User: How can a nanobody grip a site where acidic side chains lie beside exposed aromatic rings, so that both polar and greasy groups need partners? The target is barstar (barnase inhibitor) from Corynebacterium.

Target sequence: MSVGRAYVAFDLDQVPHGDIQDFLHWFDLAAEFDDDSGTTTPELTRWYEALRAQYQPTPGWDGTKYFVARDFVWARISDAAAEDTARQLARELGVGFYITGDSTIKVELPDGTVIA

Starting nanobody: QVQLVESGGGLVQPGGSLRLSCAASGFNFDLFDMNWVRQPPGKGLEWVSDISSFGDSTTYADSVEGRFTIIRDNDKKMVYLQMTSLKTEDTAVYYCARGTAGGLFTPTLDGLSYEGQGTQVTVSS

Predicted structure:
Amino acid sequence: MSVGRAYVAFDLDQVPHGDIQDFLHWFDLAAEFDDDSGTTTPELTRWYEALRAQYQPTPGWDGTKYFVARDFVWARISDAAAEDTARQLARELGVGFYITGDSTIKVELPDGTVIA
Amino acid sequence: QVQLVESGGGLVQPGGSLRLSCAASGFNFDLFDMNWVRQPPGKGLEWVSDISSFGDSTTYADSVEGRFTIIRDNDKKMVYLQMTSLKTEDTAVYYCARGTAGGLFTPTLDGLSYEGQGTQVTVSS
Repeated sequence: MSVGRAYVAFDLDQVPHGDIQDFLHWFDLAAEFDDDSGTTTPELTRWYEALRAQYQPTPGWDGTKYFVARDFVWARISDAAAEDTARQLARELGVGFYITGDSTIKVELPDGTVIA
Repeated sequence: QVQLVESGGGLVQPGGSLRLSCAASGFNFDLFDMNWVRQPPGKGLEWVSDISSFGDSTTYADSVEGRFTIIRDNDKKMVYLQMTSLKTEDTAVYYCARGTAGGLFTPTLDGLSYEGQGTQVTVSS
């Protein structure tokens, strides 16, 4: 599958998601300026903790890694099986879902709406 | 504040080699694709190479493919360009550029951010 991909869960109240280009612009700014503070919304905390419990961080360029910011969590997980888990958790927890580096650029909302 | 500091340029003969370095700071380096671009004398900027945020995917302009290698070290926040088999056409100021975190890579100058002074590479007999 696509190399260089990460799974992004994000807070629907704070993150523009009505237009794919507005989302992408927001994400580049957030990635540039936000801190990996480890503090986020309750729903994103649950998403992060559930994934981290199953896919623990590992060292190296190809390892599993997390970035936890106020309005999003970025998760690179070496095990490709994590994609379906990450997507389903985002749906269950009511947060937005995006995959970086995917050839198909889209945001998935928890109600099943796709923004592309 | 985003800072990109290029170094390693110099004067080389055709067929020679150089390794350029880029020290990055002021942004979440690990989340971004990184690029090299260059400006030949009297010409506009042209895109040279891209490396994905994880370092596992690389892309090159046709004119340099097979001769140049882009490398990154996320622990040191460094990007490198290993150049071999240099030609006079490679003479340019080389700039390191930050790409995108969320979007697909495109082999264009659009969406690239560069702030460095660049490093001069001169290939001459």

Model: Every structure and change in binding described here is computed, not measured. Numbering is sequential along each chain, with no antibody scheme.

At the start, binder R98 and D30 form salt bridges with target E32 and K65, respectively. Binder N28 hydrogen-bonds to the target backbone, while binder L31 rests against target A31, F67 and W74. Each candidate is compared with its parent, the best design so far.

User: What does F32M/G102Y do? Binder F32 touches target A31 and E32, and the G102 backbone hydrogen-bonds to target D28 and Y98.

Model: Predicted affinity is higher, and this becomes the parent. M32 keeps target E32, while Y102 lies against target L24, D28 and Y98 and bonds through its backbone to Y98 and G101. Binder V2 and F27 gain contact with target F33, and binder N28 adds a backbone bond to target E32, though binder T100 loses its bond to D28. Either replacement could be responsible.

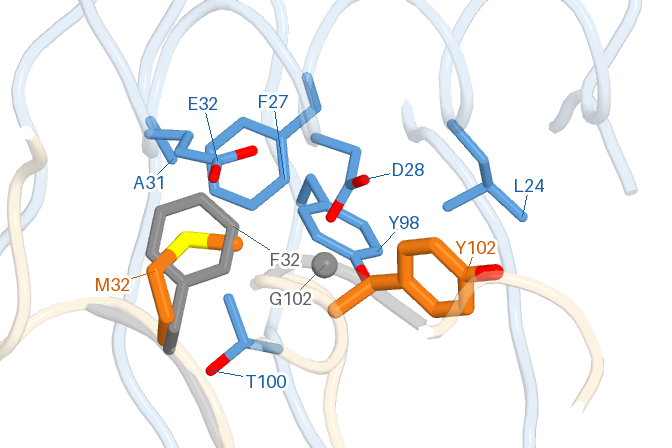
G102Y and F32M near target L24, D28, E32 and Y98, with old side chains gray, new ones orange and target residues blue. The close-ups each come from a single predicted structure, whose polar contacts are dashed; the text counts only contacts that most of the models share.

User: What about F27R/N28L/L31Y? Binder F27 touches target E32 and F33, N28 bonds to the target backbone at A31, E32 and D34, and L31 meets target A31, F67 and W74.

Model: Predicted affinity is far lower, so the parent stays. The nanobody docks differently, with R27 bonding to the target D34 backbone, L28 taking over L31's former partners, and Y31 reaching target K65 and R76. Losing the asparagine's bonds may let the loop slip.

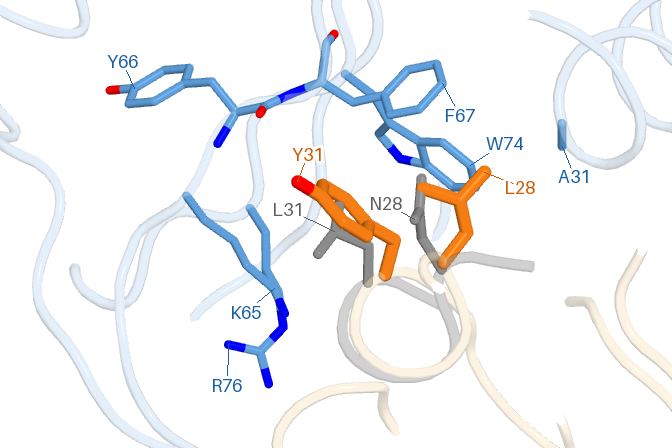
N28L and L31Y near target A31, K65, F67 and W74, with the old binder overlaid on the new pose.

User: And Y102G/L109V? Y102 covers target L24, D28 and Y98, whereas L109 has no lasting contact.

Model: Predicted affinity is about unchanged, and the parent is kept. G102 retains the backbone bond to target G101, while binder M32 and T100 pick up target A31 and D28, respectively. The ring seems dispensable, which points to M32 for the earlier gain, although L109V clouds that inference.

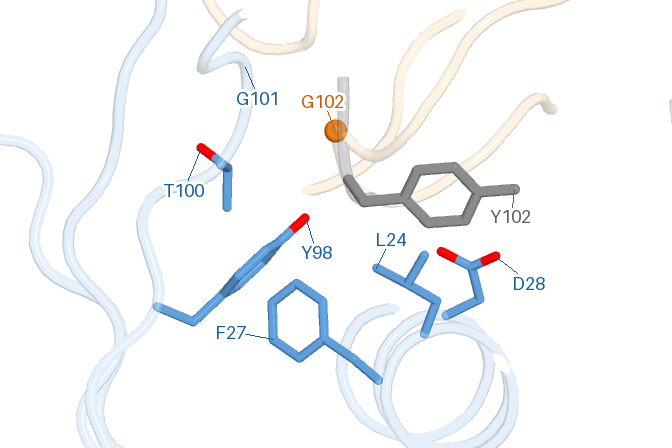
Y102G beside target L24, D28, Y98 and G101.

User: How does F27W/N28Y fare? It replaces the ring against target E32 and F33, and the asparagine bonded to the neighboring target backbone.

Model: It has far lower predicted affinity and is set aside. No reliable binding arrangement emerges, so new contacts are unknown. Tyrosine probably cannot reproduce the short amide's bonding geometry.

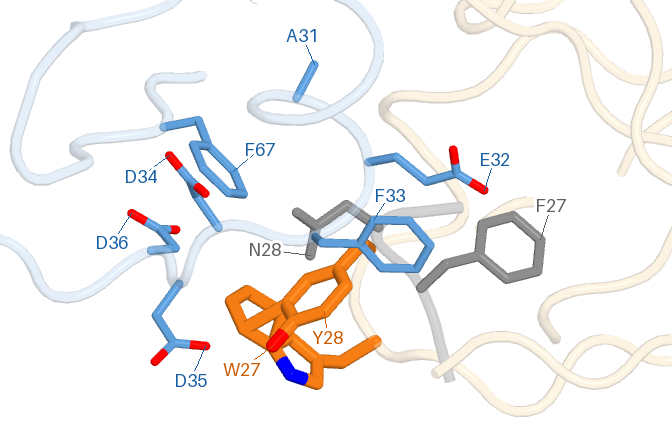
N28Y and F27W overlaid on the parent's pose, near target E32, F33 and D34.

User: What happens with N28W/L31E? Both old residues touch target F67, and L31 also meets A31 and W74.

Model: Again predicted affinity is much lower, and the binder cannot be placed with confidence. Plausibly, tryptophan sacrifices the hydrogen bonds while glutamate brings a charge to a nonpolar patch.

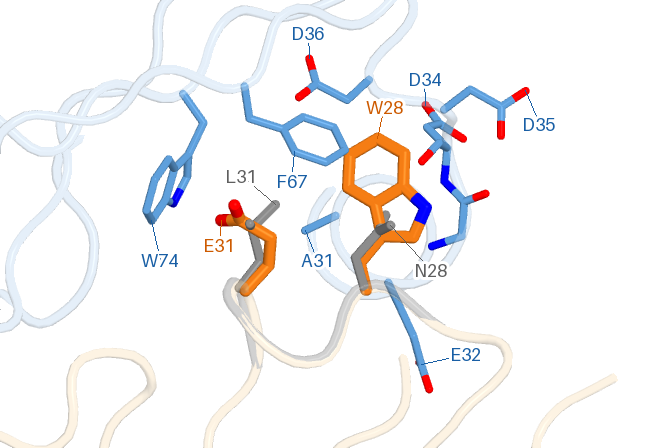
N28W and L31E overlaid on the parent's pose, near target A31, D34, F67 and W74.

User: Consider L31F/M32F. L31 sits on that patch, and M32 touches target E32.

Model: Predicted affinity is lower than the parent's. F31 adds target F27 and F72, and F32 regains target A31. However, binder V2 and F27 leave target F33, and N28 loses its backbone-to-backbone bond with target E32. The rings may win their contacts by displacing their neighbors.

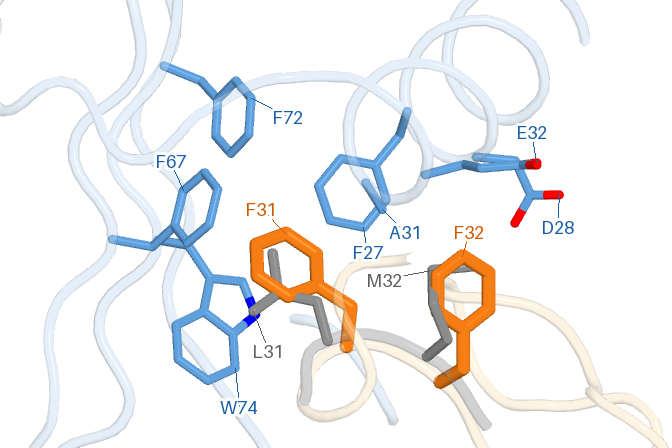
L31F and M32F among target F27, A31, E32, F72 and W74.

User: What of L31R/R98K? L31 contacts target A31, F67 and W74, and R98 pairs with target E32.

Model: This pair leaves predicted affinity far lower. K98 preserves the salt bridge, but R31 leaves W74 and bonds to the target backbone at A31 and D34, while binder N28 loses target F67. Lost nonpolar packing seems the likelier cause.

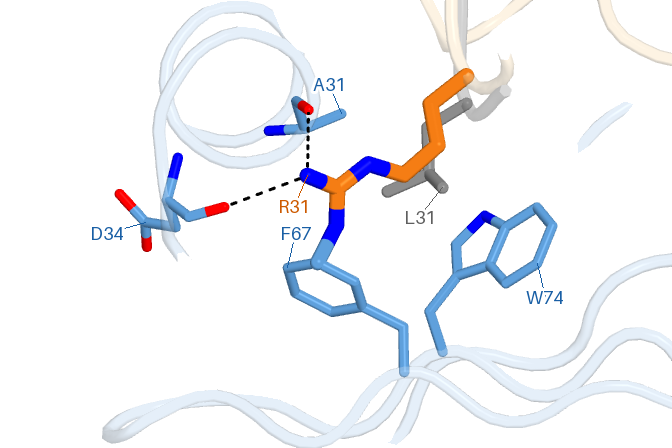
L31R beside target A31, D34, F67 and W74.

User: And F54A/R98V/F105Y? F54 rests on target W74 and R76, R98 bridges to target E32, and F105 has no stable partner.

Model: Predicted affinity is higher, and all three replacements carry forward. A54 and V98 only graze the target, and Y105 makes no lasting contact. Binder M32 gains target A31, while Y102 stops packing against target Y98. The salt bridge and the ring at 54 can evidently be spared together. Smaller side chains might let the loops settle, but the contacts do not clearly explain the gain.

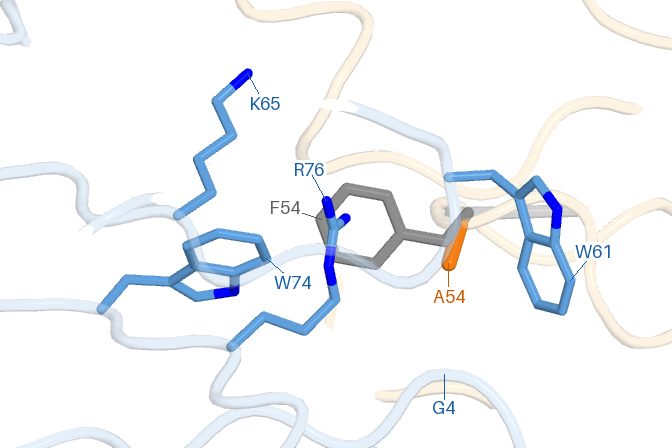
F54A near target G4, W61, W74 and R76.

User: What follows from Y105G/D110E? Neither old residue touches the target consistently.

Model: This candidate has higher predicted affinity and becomes the parent. Neither new residue holds a contact either, so the interface offers no explanation. An effect on the binder's loop shape is possible.

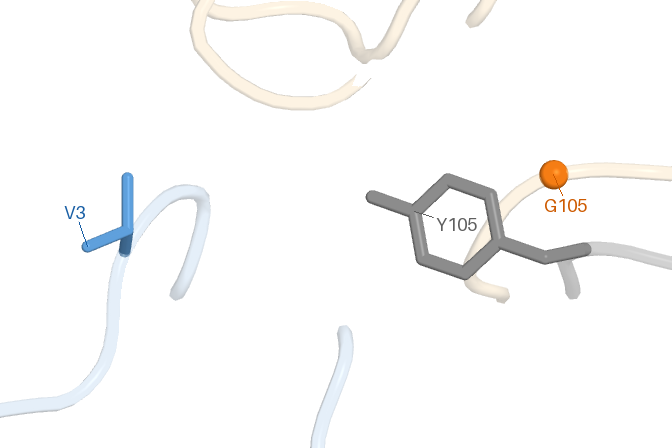
Y105G with target V3.

User: How about M32F/D56S? M32 touches target A31 and E32, while D56 touches target V3 and bonds to the G4 backbone.

Model: Predicted affinity is far lower. Both new residues keep those partners, but binder V2 loses target F33, binder F27 loses target E32, and N28 loses a backbone bond. Binder K77 also approaches target K65. Loop displacement and charge repulsion may both contribute.

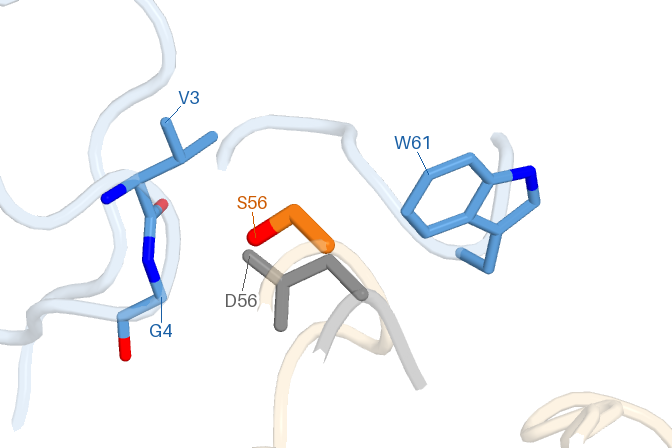
D56S beside target V3, G4 and W61.

User: What does L31I/G103Y give? L31 occupies the aromatic patch, and G103 just brushes target G101.

Model: It gives much lower predicted affinity. I31 adds target F72, Y103 finds no stable partner, and the binder shifts. Binder S53 gains bonds to target W74 and T100, but binder D56 and A101 lose theirs to target G4 and D28. Either isoleucine's branching near the backbone or the loss of a flexible glycine could cause the shift.

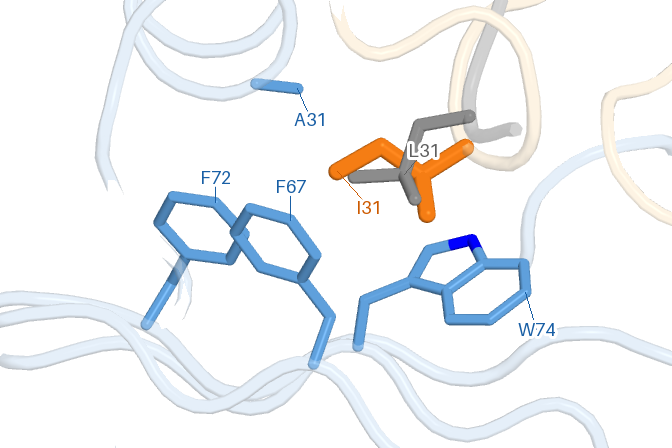
L31I among target A31, F67, F72 and W74.

User: And N28M/G103E? N28 bonds to the target backbone at A31, E32 and D34, and G103 skims target G101.

Model: Predicted affinity falls far lower, with no dependable pose. Methionine lacks the amide's bonding groups, and glutamate adds charge near an acidic surface, so either might be at fault.

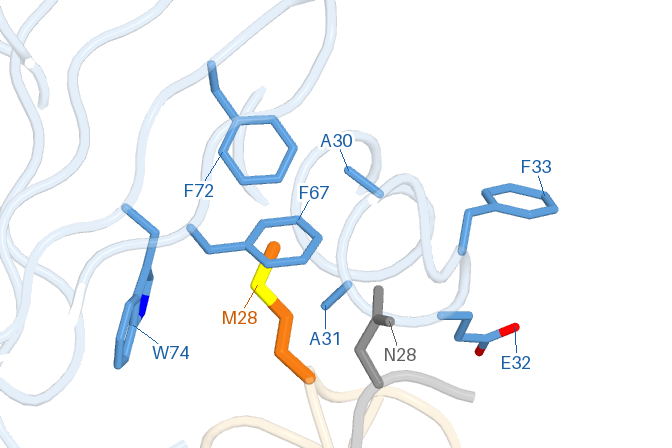
N28M near target A31, E32, F33 and F67.

User: What about G26R/D30Y/L31I? G26 lightly touches target F33, D30 pairs with target K65, and L31 meets target A31, F67 and W74.

Model: Against the parent, predicted affinity is far lower. R26 and I31 keep their predecessors' contacts. Y30 lies against target K65 and F67 and bonds to target D36, which may not repay the lost salt bridge, though that replacement is not isolated.

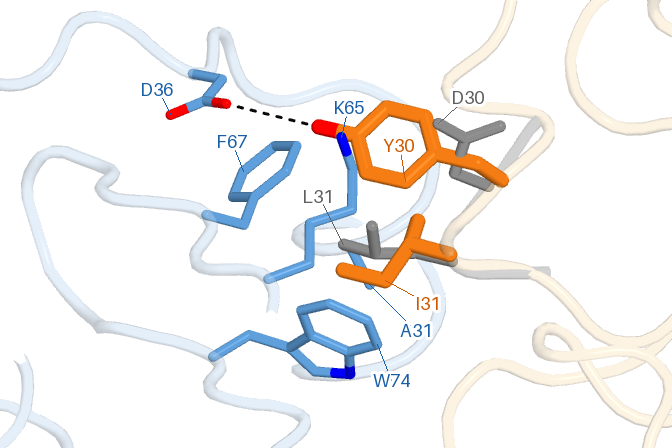
L31I and D30Y near target D36, K65, F67 and W74.

User: How does N28G/Y102R compare? N28 bonds to the target backbone, and Y102 lies against target L24, F27 and D28.

Model: Its predicted affinity is much lower, and its placement is too uncertain to read contacts. Glycine removes the amide without adding bulk, suggesting that crowding is not the only concern at 28, although R102 may also hurt.

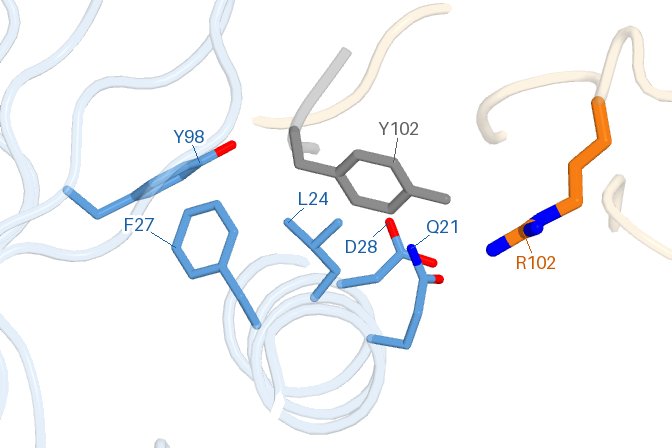
Y102R overlaid on the parent's pose, near target L24, F27 and D28.

User: What does L31F/M32F do in the current parent? L31 still meets the aromatic patch, and M32 now touches both target A31 and E32.

Model: Here predicted affinity is far lower. F31 adds target F72, but binder V2, F27 and N28 lose the same contacts as with M32F/D56S. That shared pattern casts suspicion on F32.

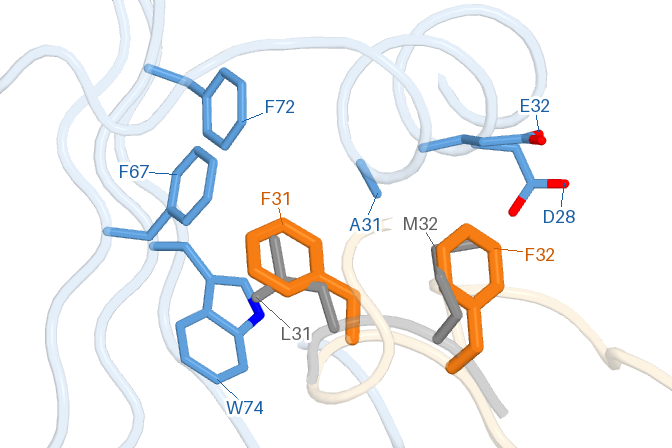
L31F and M32F near target A31, E32, F67 and F72.

User: And D30F/Y102V? D30 bridges to target K65, and Y102 covers target L24, F27 and D28, with backbone bonds to Y98 and G101.

Model: The result is far lower predicted affinity. The pose shifts, with F30 against target K65 and F67, and V102 touching only target L24. Since glycine is tolerated at 102 in an earlier parent, the lost salt bridge and backbone bonds are likelier causes than the missing ring.

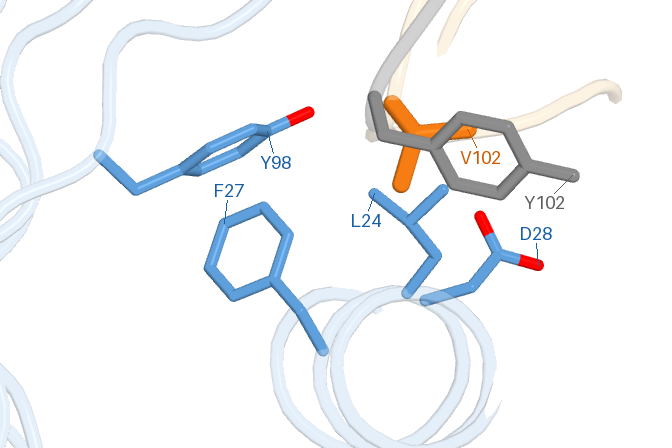
Y102V beside target L24, F27, D28 and Y98.

User: What about N28Y/G99S/Y102F? N28 bonds to the target backbone, G99 grazes target D28, and Y102 rests on target L24, F27 and D28.

Model: Predicted affinity is much lower, and the parent stays. No trustworthy pose emerges, as with the other candidate carrying N28Y, so that replacement is the main suspect.

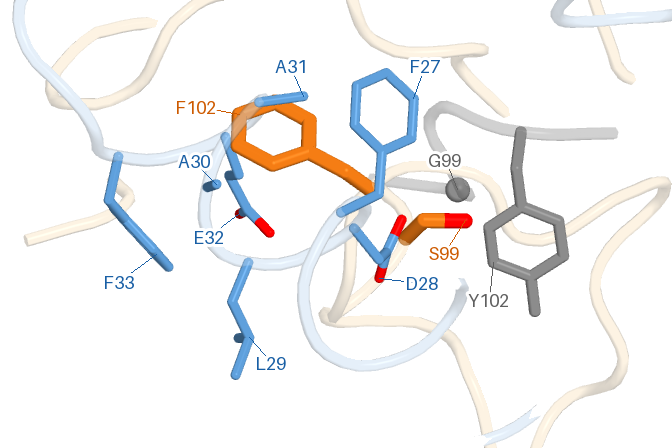
Y102F and G99S overlaid on the parent's pose, near target F27, D28 and E32.

User: Which design is best overall, and what does this target want?

Model: The best carries F32M/F54A/R98V/G102Y/F105G/D110E. Its predicted affinity is far higher than the starting design's, and its interface is modelled with confidence.

Final sequence: QVQLVESGGGLVQPGGSLRLSCAASGFNFDLMDMNWVRQPPGKGLEWVSDISSAGDSTTYADSVEGRFTIIRDNDKKMVYLQMTSLKTEDTAVYYCAVGTAYGLGTPTLEGLSYEGQGTQVTVSS

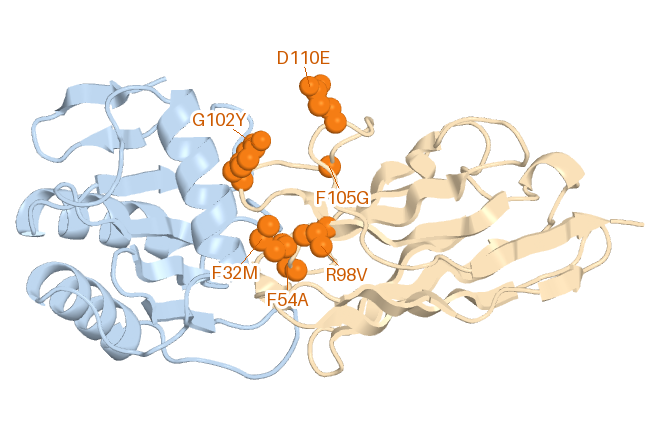
The whole final complex, with the target pale blue, the binder pale orange and side chains that differ from the start as orange spheres.

The predictions favor a binder loop with a small amide, N28, bonding to the target backbone at the end of a helix, and an acid, D30, facing target K65. Beside them they favor leucine at 31 against target A31, F67 and W74, and flexible methionine at 32 against target A31 and E32. Binder V2 and F27 add packing against target F33 and E32.

Elsewhere, binder D56 holds the target G4 backbone, and the backbones of binder A101 and Y102 bond to target D28, Y98 and G101. The tyrosine ring fits but appears optional. Small side chains suffice at binder 54 and 98.

The predictions disfavor candidates that replace N28, put charge, rings or isoleucine at 31, trade D30 for an aromatic residue, or restore phenylalanine at 32. Because the replacements come in groups, these preferences are inferences, but they repeatedly favor preserving the hydrogen bonds to the target backbone over adding bulk.